# Reading a nanobody interface on the protease Prp

A serine near the end of a helix marks this site, with a short loop and a β-strand just beyond it. The target is Prp, a ribosomal processing cysteine protease from Lachnospiraceae, and the binder is a nanobody. Every structure and binding outcome described here is computed, and none is measured.

Target sequence: MIRVTVLKDQNLYREFSCIGHAGFDEYGQDIVCAAVSMLVINTINSISSFTKDAISVSSNEEEGRIVCQLPESYSDGCKLLIDSMLLGIREVSEQYGPEFITLTIKEV

Starting nanobody: QVQLVESGGGLVQAGGSLRLSCAASGRTSSIYVMAWFRQAPGKEREFVAAVTKNGSTFYADSVKGRFTISRDNAKNTVFLQMNSLKPEDTAVYYCAAGTNLFGLFRPEAYDYWGQGTQVTVSS

The predicted pose of the binder on its target:
């Protein structure tokens, strides 16, 4: 199961994280892991490449964990990229169900 | 076409600090990311930290909160401030530079490498 968590302060994204299983052999699980990982990684890289917003990212390959922290303020482009990522994650979640992926949005 | 020169390695006691630097020279205009990797004896080269031109930072979880990467874009120099050093941080530290951002946690993503500088943390 892949766990995506988003921390918000009112309308501002503060952090998003993705934690998943590594090296699992069930077919549906592997597909969901790959899809969500690509969405998250591509979004991080797009913010870094296409916007002037400086993000802070940490990763743990053994746990399959990526954490991205947003600056105090950020551009409309950064917001659009995160919204686009979440659209894709919701679509994957709807297609495969909660036993494969969860998306949690927390107010901080 | 790009040369990377590391400095700042050495011997330090556990809990101590070191600051590594890496100066890039040559055709540096295409460099978008600069990073530190490390390799302990008998282990594979592993990612430590990276910083991009726009100031985004990337860290291995094992060093987050202890190490700080920074970059002087005008001088094409990257720094790694290493605090609260542990014996498991003992390794040769390599500076790397790349022209794209995909796969930046992996050594294969980087086009240029320094010679490495030894960091030894004694208990």
């Amino acid at each position: 199961m892949i766990r995506v968590t988003v921390l918000k302060d009112q309308n501002l994204y503060r952090e998003f994280s993705c934690i998943g299983h590594a090296g699992f052999d069930e077919y549906g699980q592997d597909i969901v892991c790959a899809a969500v990982s690509m969405l998250v990684i591509n979004t991080i890289n797009s913010i870094s490449s296409f916007t002037k917003d400086a993000i802070s990212v940490s990763s743990n390959e053994e746990e399959g964990r990526i954490v991205c922290q947003l600056p105090e303020s950020y551009s409309d482009g950064c917001k659009l990229l995160i919204d686009s990522m979440l659209l894709g994650i919701r679509e994957v979640s709807e297609q495969y169900g909660p036993e494969f992926i969860t998306l949690t949005i927390k107010e901080v | 076409q790009v040369q990377l020169v590391e400095s700042g390695g050495g011997l330090v006691q556990a809990g101590g600090s070191l600051r590594l630097s890496c100066a890039a020279s040559g055709r540096t205009s295409s460099i978008y990311v600069m990073a530190w990797f490390r390799q302990a004896p008998g282990k594979e080269r592993e990612f430590v930290a990276a910083v991009t031109k726009n100031g985004s930072t990337f860290y291995a979880d094992s060093v987050k909160g202890r190490f700080t990467i920074s970059r002087d874009n005008a001088k094409n120099t990257v720094f790694l401030q290493m605090n609260s050093l542990k014996p498991e941080d003992t390794a040769v530290y390599y500076c790397a530079a790349g022209t794209n951002l995909f796969g930046l946690f992996r050594p294969e993503a980087y086009d240029y490498w320094g010679q490495g500088t030894q960091v030894t943390v004694s208990s």

Numbering runs sequentially along each chain, without an antibody scheme, and mutations always refer to the binder.

The serine is target Ser48. At the start, binder Asn54 rests against it and hydrogen-bonds to the backbone of target Ser48, Thr51 and Asp53. The binder's CDR2 continues along the target strand from Ile55 to Ser59, while CDR3 reaches both helix and strand. Each step mutates the running best and is compared with it.

## 1. What do S29D and Y59T do?

Prediction: The design ranks far better and becomes the running best. Position 29 in CDR1 has no steady target contact before or after. In CDR2, Thr59 keeps the tyrosine's backbone hydrogen bonds to target Val57 and Ser59, and binder Thr52 gains a bond to target Ser48. Threonine suits β-strands and may steady the pairing, but neither mutation can be credited alone.

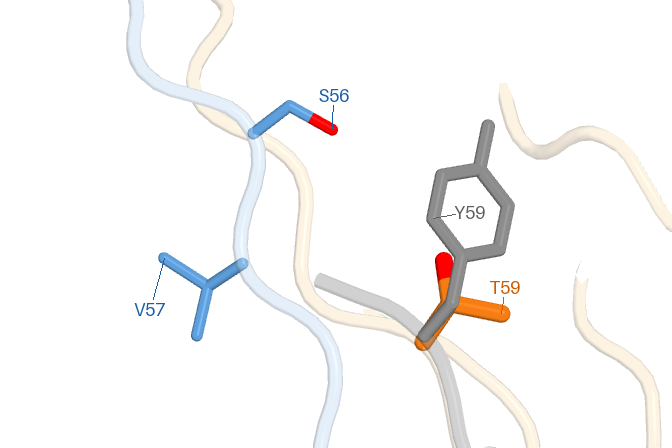
Y59T beside target Ser56 and Val57, with the old side chain gray, the new one orange and target residues blue. These views use one predicted model apiece and draw its polar contacts as dashes; the text counts only contacts that most of the models share.

## 2. How do N54T and L101M fare?

Prediction: The pair is expected to reduce affinity sharply. Thr54 loses the asparagine's backbone bonds and only grazes target Ser48, Thr51 and Ala54, and the bond from binder Thr52 disappears. In CDR3, Met101 touches target Ser48 as well as Asn45, which leucine already reached. Threonine probably cannot replace an amide that both donates and accepts hydrogen bonds.

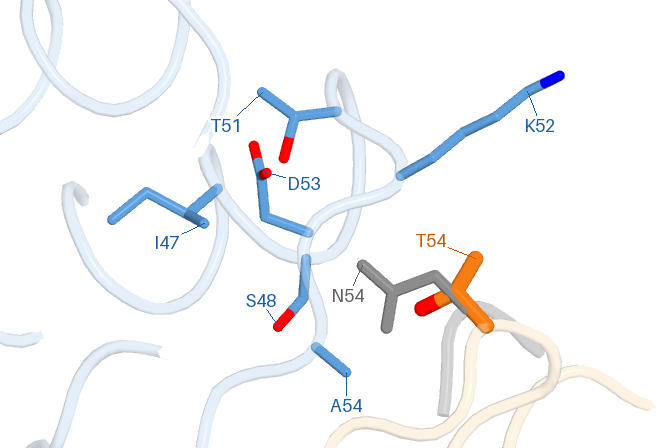
N54T beside target Ser48, Thr51 and Asp53.

## 3. What follows from Y32T and S56P?

Prediction: This variant ranks far worse, and its position on the target is uncertain. Binder Tyr32 in CDR1 bonds to the backbone of target Ser48, and binder Ser56 bonds to and lies against target Ile55. Threonine is much shorter than tyrosine, and proline has neither a hydroxyl nor a backbone NH, so either could contribute.

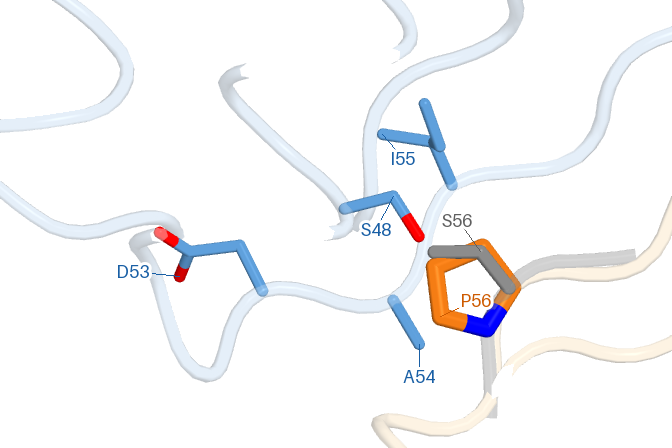
S56P laid onto the earlier pose, near target Ala54 and Ile55.

## 4. What happens with F58E and T59Y?

Prediction: Much weaker binding is predicted, and no reliable complex emerges. Binder Phe58 covers target Ile44 and Val57, a hydrophobic patch where a charged glutamate would be poorly solvated. That is the likelier cause, since tyrosine at 59 makes the same backbone bonds as threonine in the starting design.

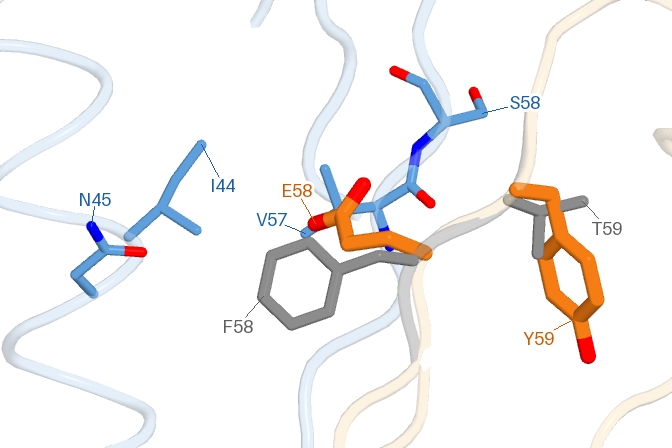
F58E and T59Y laid onto the earlier pose, near target Ile44 and Val57.

## 5. Where do S56L and T59N lead?

Prediction: They rank far worse, with no dependable placement on the target. Leucine removes the hydroxyl of binder Ser56 and may crowd target Ile55. Asparagine favors strands less than threonine does, which could also disturb the pairing at 59.

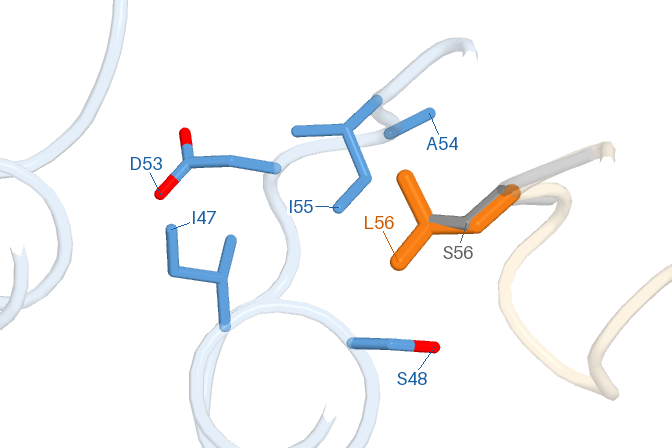
S56L laid onto the earlier pose, near target Ala54 and Ile55.

## 6. What is the effect of G55I and T57N?

Prediction: Affinity is expected to fall steeply. Like glycine, binder Ile55 only brushes target Ala54. Asn57 keeps the backbone bonds to target Ile55 and Val57 and adds contact with target Ser56. However, binder Thr52 loses its bond to target Ser48, and binder Asn54 no longer rests against that serine. Replacing a flexible glycine may distort the CDR2 turn.

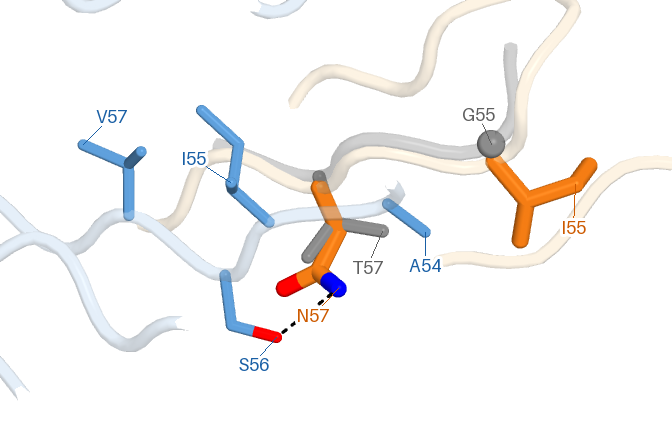
T57N and G55I along target Ala54 to Val57.

## 7. How do N54Y and T57D compare?

Prediction: The variant ranks far worse. Tyr54 leans on target Lys52 and gives up the asparagine's bonds, probably because its ring is too large for that spot. Asp57 keeps the strand pairing and bonds to target Ser56. Binder Ser56 gains a bond to the backbone of target Asp53, but binder Thr52 loses its bond, and binder Leu101 shifts from target Asn45 to Ser48.

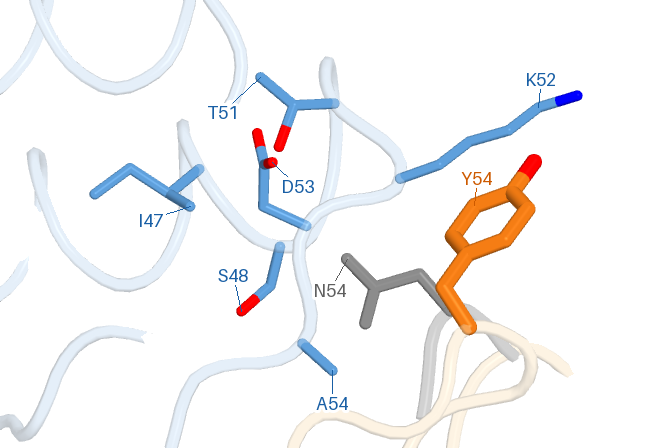
N54Y beside target Ser48, Lys52 and Asp53.

## 8. What comes of N100G and G103D?

Prediction: This design is predicted to bind more tightly and becomes the running best. Neither CDR3 position had a steady target contact, and afterwards only Asp103 lightly touches target Ile41. Nearby, the backbone of binder Phe102 gains a bond to target Asn45, and binder Phe105 settles against target Val57. The mutations may therefore act by reshaping the loop.

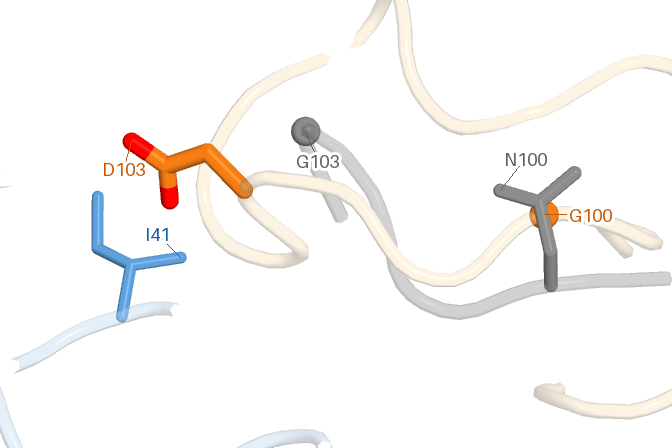
G103D and N100G, with target Ile41.

## 9. What do Y32W and T59R do?

Prediction: The pair ranks worse. In the running best, binder Tyr32 hydrogen-bonds to target Ser48 and Ser49, whereas tryptophan, lacking the hydroxyl, only lies against them. Arg59 keeps the backbone pairing, but the binder's framework Lys64 loses contact with target Ser58. Either loss could matter.

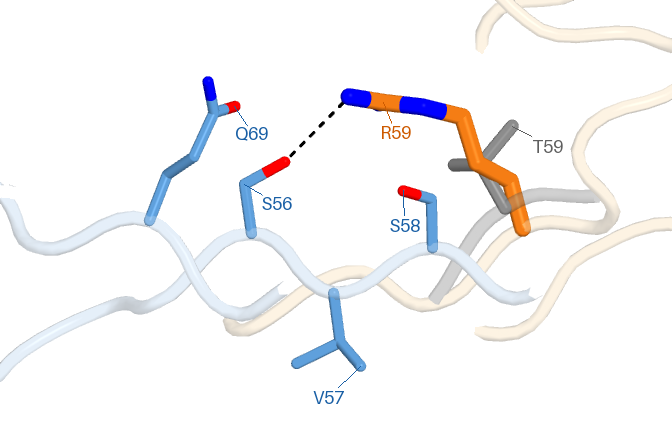
T59R beside target Ser56, Val57, Ser58 and Gln69.

## 10. How do I31T and P107R fare?

Prediction: They are expected to enhance affinity, and both join the running best. Neither position 31 in CDR1 nor 107 in CDR3 steadily touches the target, before or after. Binder Phe105 gains contact with target Ile66, while binder Tyr32 loses its bond to the Ser48 side chain. Freeing CDR3 from a proline might help, but the contacts offer no clear explanation.

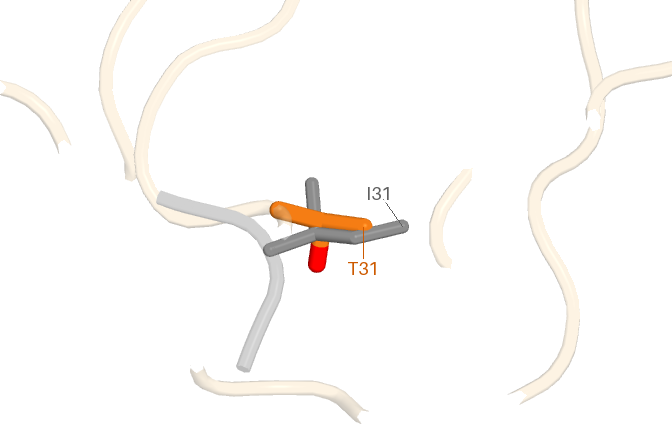
I31T, with no target residue close enough to be drawn.

## 11. What happens with T57S and F58L?

Prediction: Weaker binding is predicted. Ser57 preserves the backbone bonds to target Ile55 and Val57. Leu58 still meets target Val57 but no longer reaches Ile44, which suggests that a smaller hydrophobic side chain covers too little of the patch. Serine's weaker strand preference may contribute.

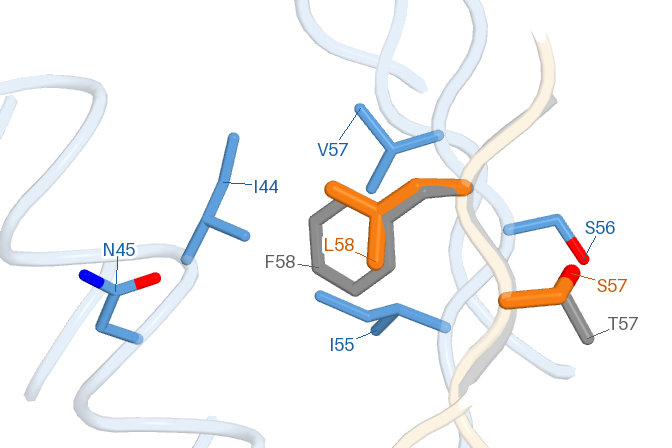
T57S and F58L near target Ile44, Ile55 and Val57.

## 12. What follows from N54T and T57N?

Prediction: This combination ranks far worse. Thr54 again merely skims the helix end and loop, and binder Thr52 loses its bond to target Ser48. Asn57 keeps the pairing and adds a bond to target Ser56, which apparently cannot offset those losses.

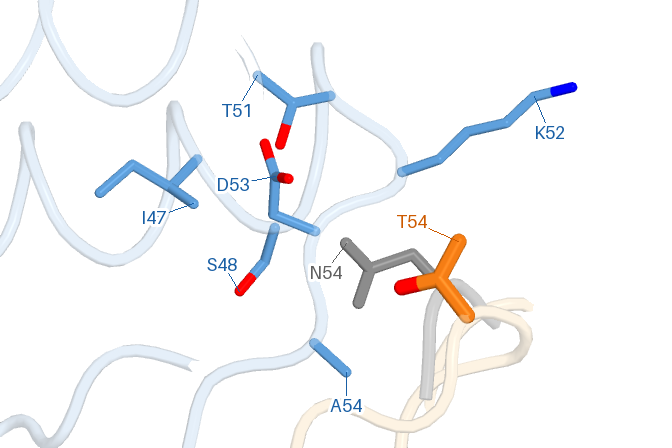
N54T beside target Ser48 and the loop from Thr51 to Ala54.

## 13. Where do N54Q and F102W lead?

Prediction: A large drop in affinity is expected. Gln54 lies against target Lys52 without the asparagine's bonds, so an amide on a longer arm seems not to fit. Trp102 touches target Met38, Ile41 and Asn42 but loses the backbone bond to Asn45. Binder Thr52 also loses its bond, and framework Asp61 no longer rests against target Ser59.

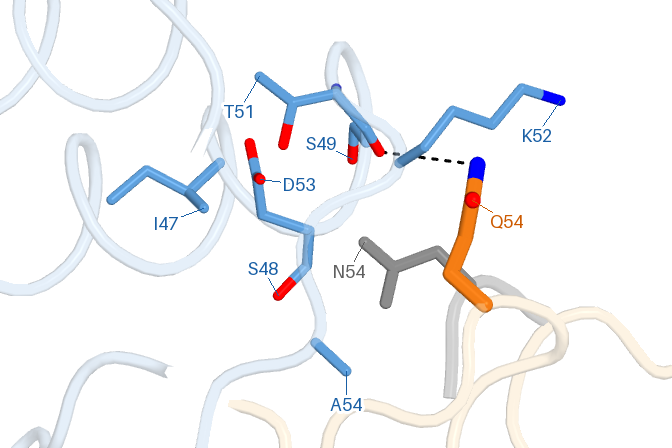
N54Q beside target Ser48, Lys52 and Asp53.

## 14. What is the effect of S56I and F58L?

Prediction: The design ranks far worse and cannot be placed with confidence. Isoleucine puts a branched, nonpolar group where binder Ser56 bonds to target Ile55, and leucine shrinks the cover over target Ile44 and Val57. Because the F58L variant of step 11 stayed docked, S56I is the stronger suspect.

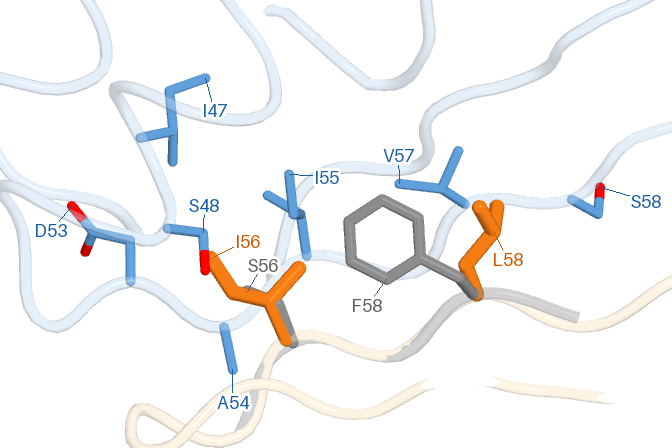
S56I and F58L laid onto the earlier pose, near target Ile55 and Val57.

## 15. How do T52E and F102Y compare?

Prediction: The variant is predicted to bind far more weakly. Glu52 still bonds to target Ser48, but binder Asn54 loses its snug fit there and its bond to target Thr51, perhaps displaced by the longer side chain. Tyr102 only grazes target Asn45, without the backbone bond, and binder Phe105 leaves target Ile66.

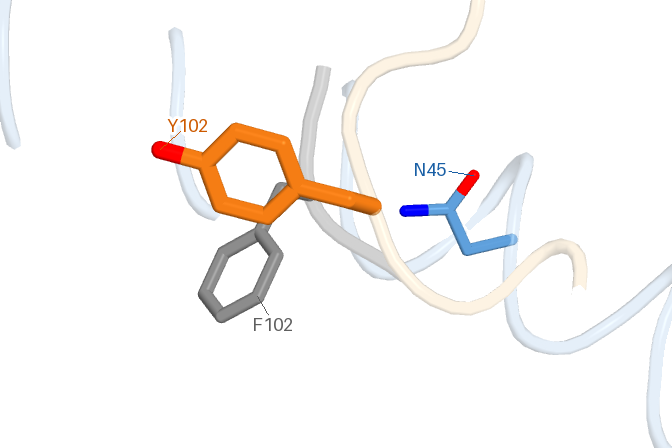
F102Y beside target Asn45.

## 16. What comes of Y32D and T59Y?

Prediction: The ranking is about the same, and the running best stays. Asp32 loses the tyrosine's bond to the backbone of target Ser48, while Tyr59 keeps the strand pairing. Unless the effects cancel, neither side chain is essential here, which cautions against crediting Y59T for step 1.

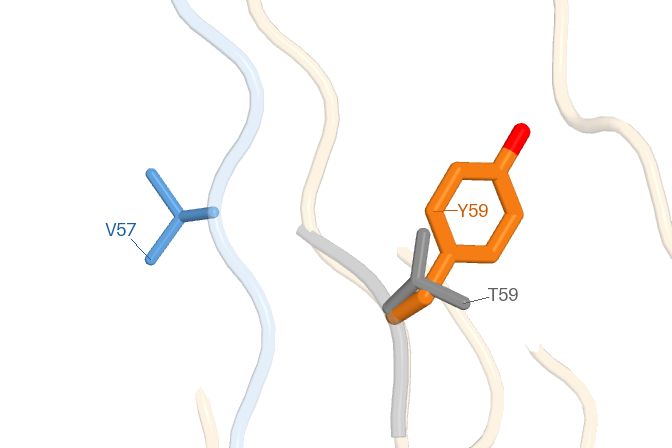
T59Y beside target Val57.

## 17. What do S56I and F105T do?

Prediction: They rank far worse, leaving the binding arrangement unresolved. Besides removing the hydroxyl of binder Ser56, the pair discards the ring of binder Phe105, which spans target Val57, Ser58, Ser59 and Ile66. Threonine is probably too small to cover that surface.

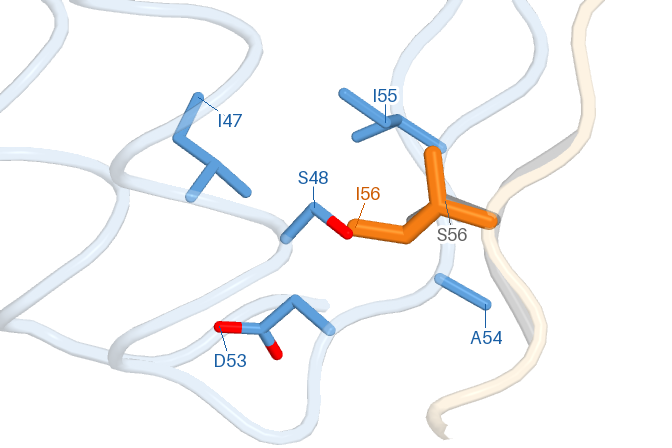
S56I laid onto the earlier pose, near target Ala54 and Ile55.

## 18. What happens with N54S and F58N?

Prediction: Affinity is expected to drop greatly, and no trustworthy complex forms. Serine is probably too short to bridge the backbone of target Ser48, Thr51 and Asp53, and asparagine puts a polar group over target Ile44 and Val57.

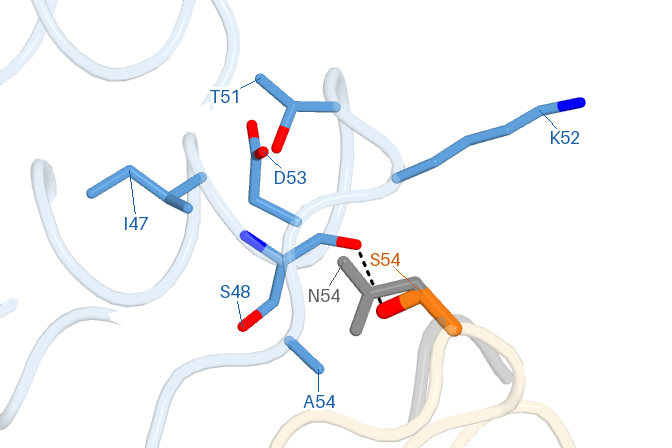
N54S beside target Ser48, Thr51 and Asp53.

## What does this target want from a binder?

The best design overall comes from step 10 and carries S29D, I31T, Y59T, N100G, G103D and P107R. It ranks far better than the start, with a confidently predicted interface.

Final nanobody: QVQLVESGGGLVQAGGSLRLSCAASGRTDSTYVMAWFRQAPGKEREFVAAVTKNGSTFTADSVKGRFTISRDNAKNTVFLQMNSLKPEDTAVYYCAAGTGLFDLFRREAYDYWGQGTQVTVSS

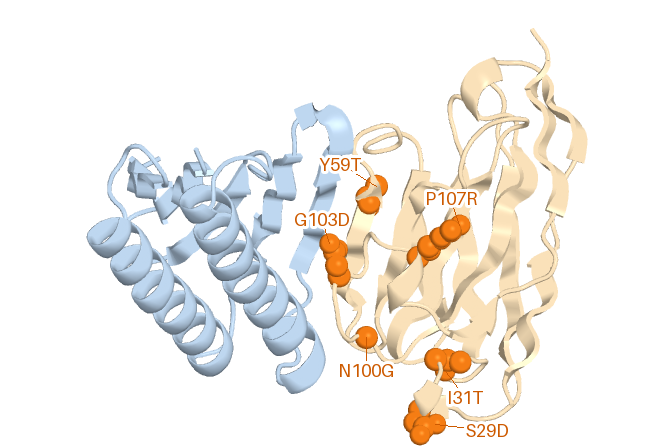
The final complex, with the target pale blue, the binder pale orange and side chains that differ from the start as orange spheres.

Because mutations come in pairs, the preferences at single positions are inferences. Around target Ser48 and the following loop, the predictions favor a compact, polar CDR2: Thr52, Asn54 with its backbone-binding amide, Gly55 and Ser56. Every variant that replaces one of these ranks far worse.

Along the target strand, they favor backbone pairing through binder positions 57, 59 and 61, with framework Lys64 bonding to target Ser58. Threonine is preferred at 57, while 59 appears to accept threonine or tyrosine. The hydrophobic surface suits aromatic rings, with binder Phe58 over target Ile44 and Val57, and binder Phe105 over Val57 and Ile66. Binder Phe102 holds target Asn45 through its backbone.

The predicted gains come from mutations at positions with little or no side-chain contact, which leave this core intact. The predictions argue against bulk in the CDR2 turn, smaller or polar residues at 58 and 105, larger rings at 102, and trading the hydrogen bonds around target Ser48 for new contacts elsewhere.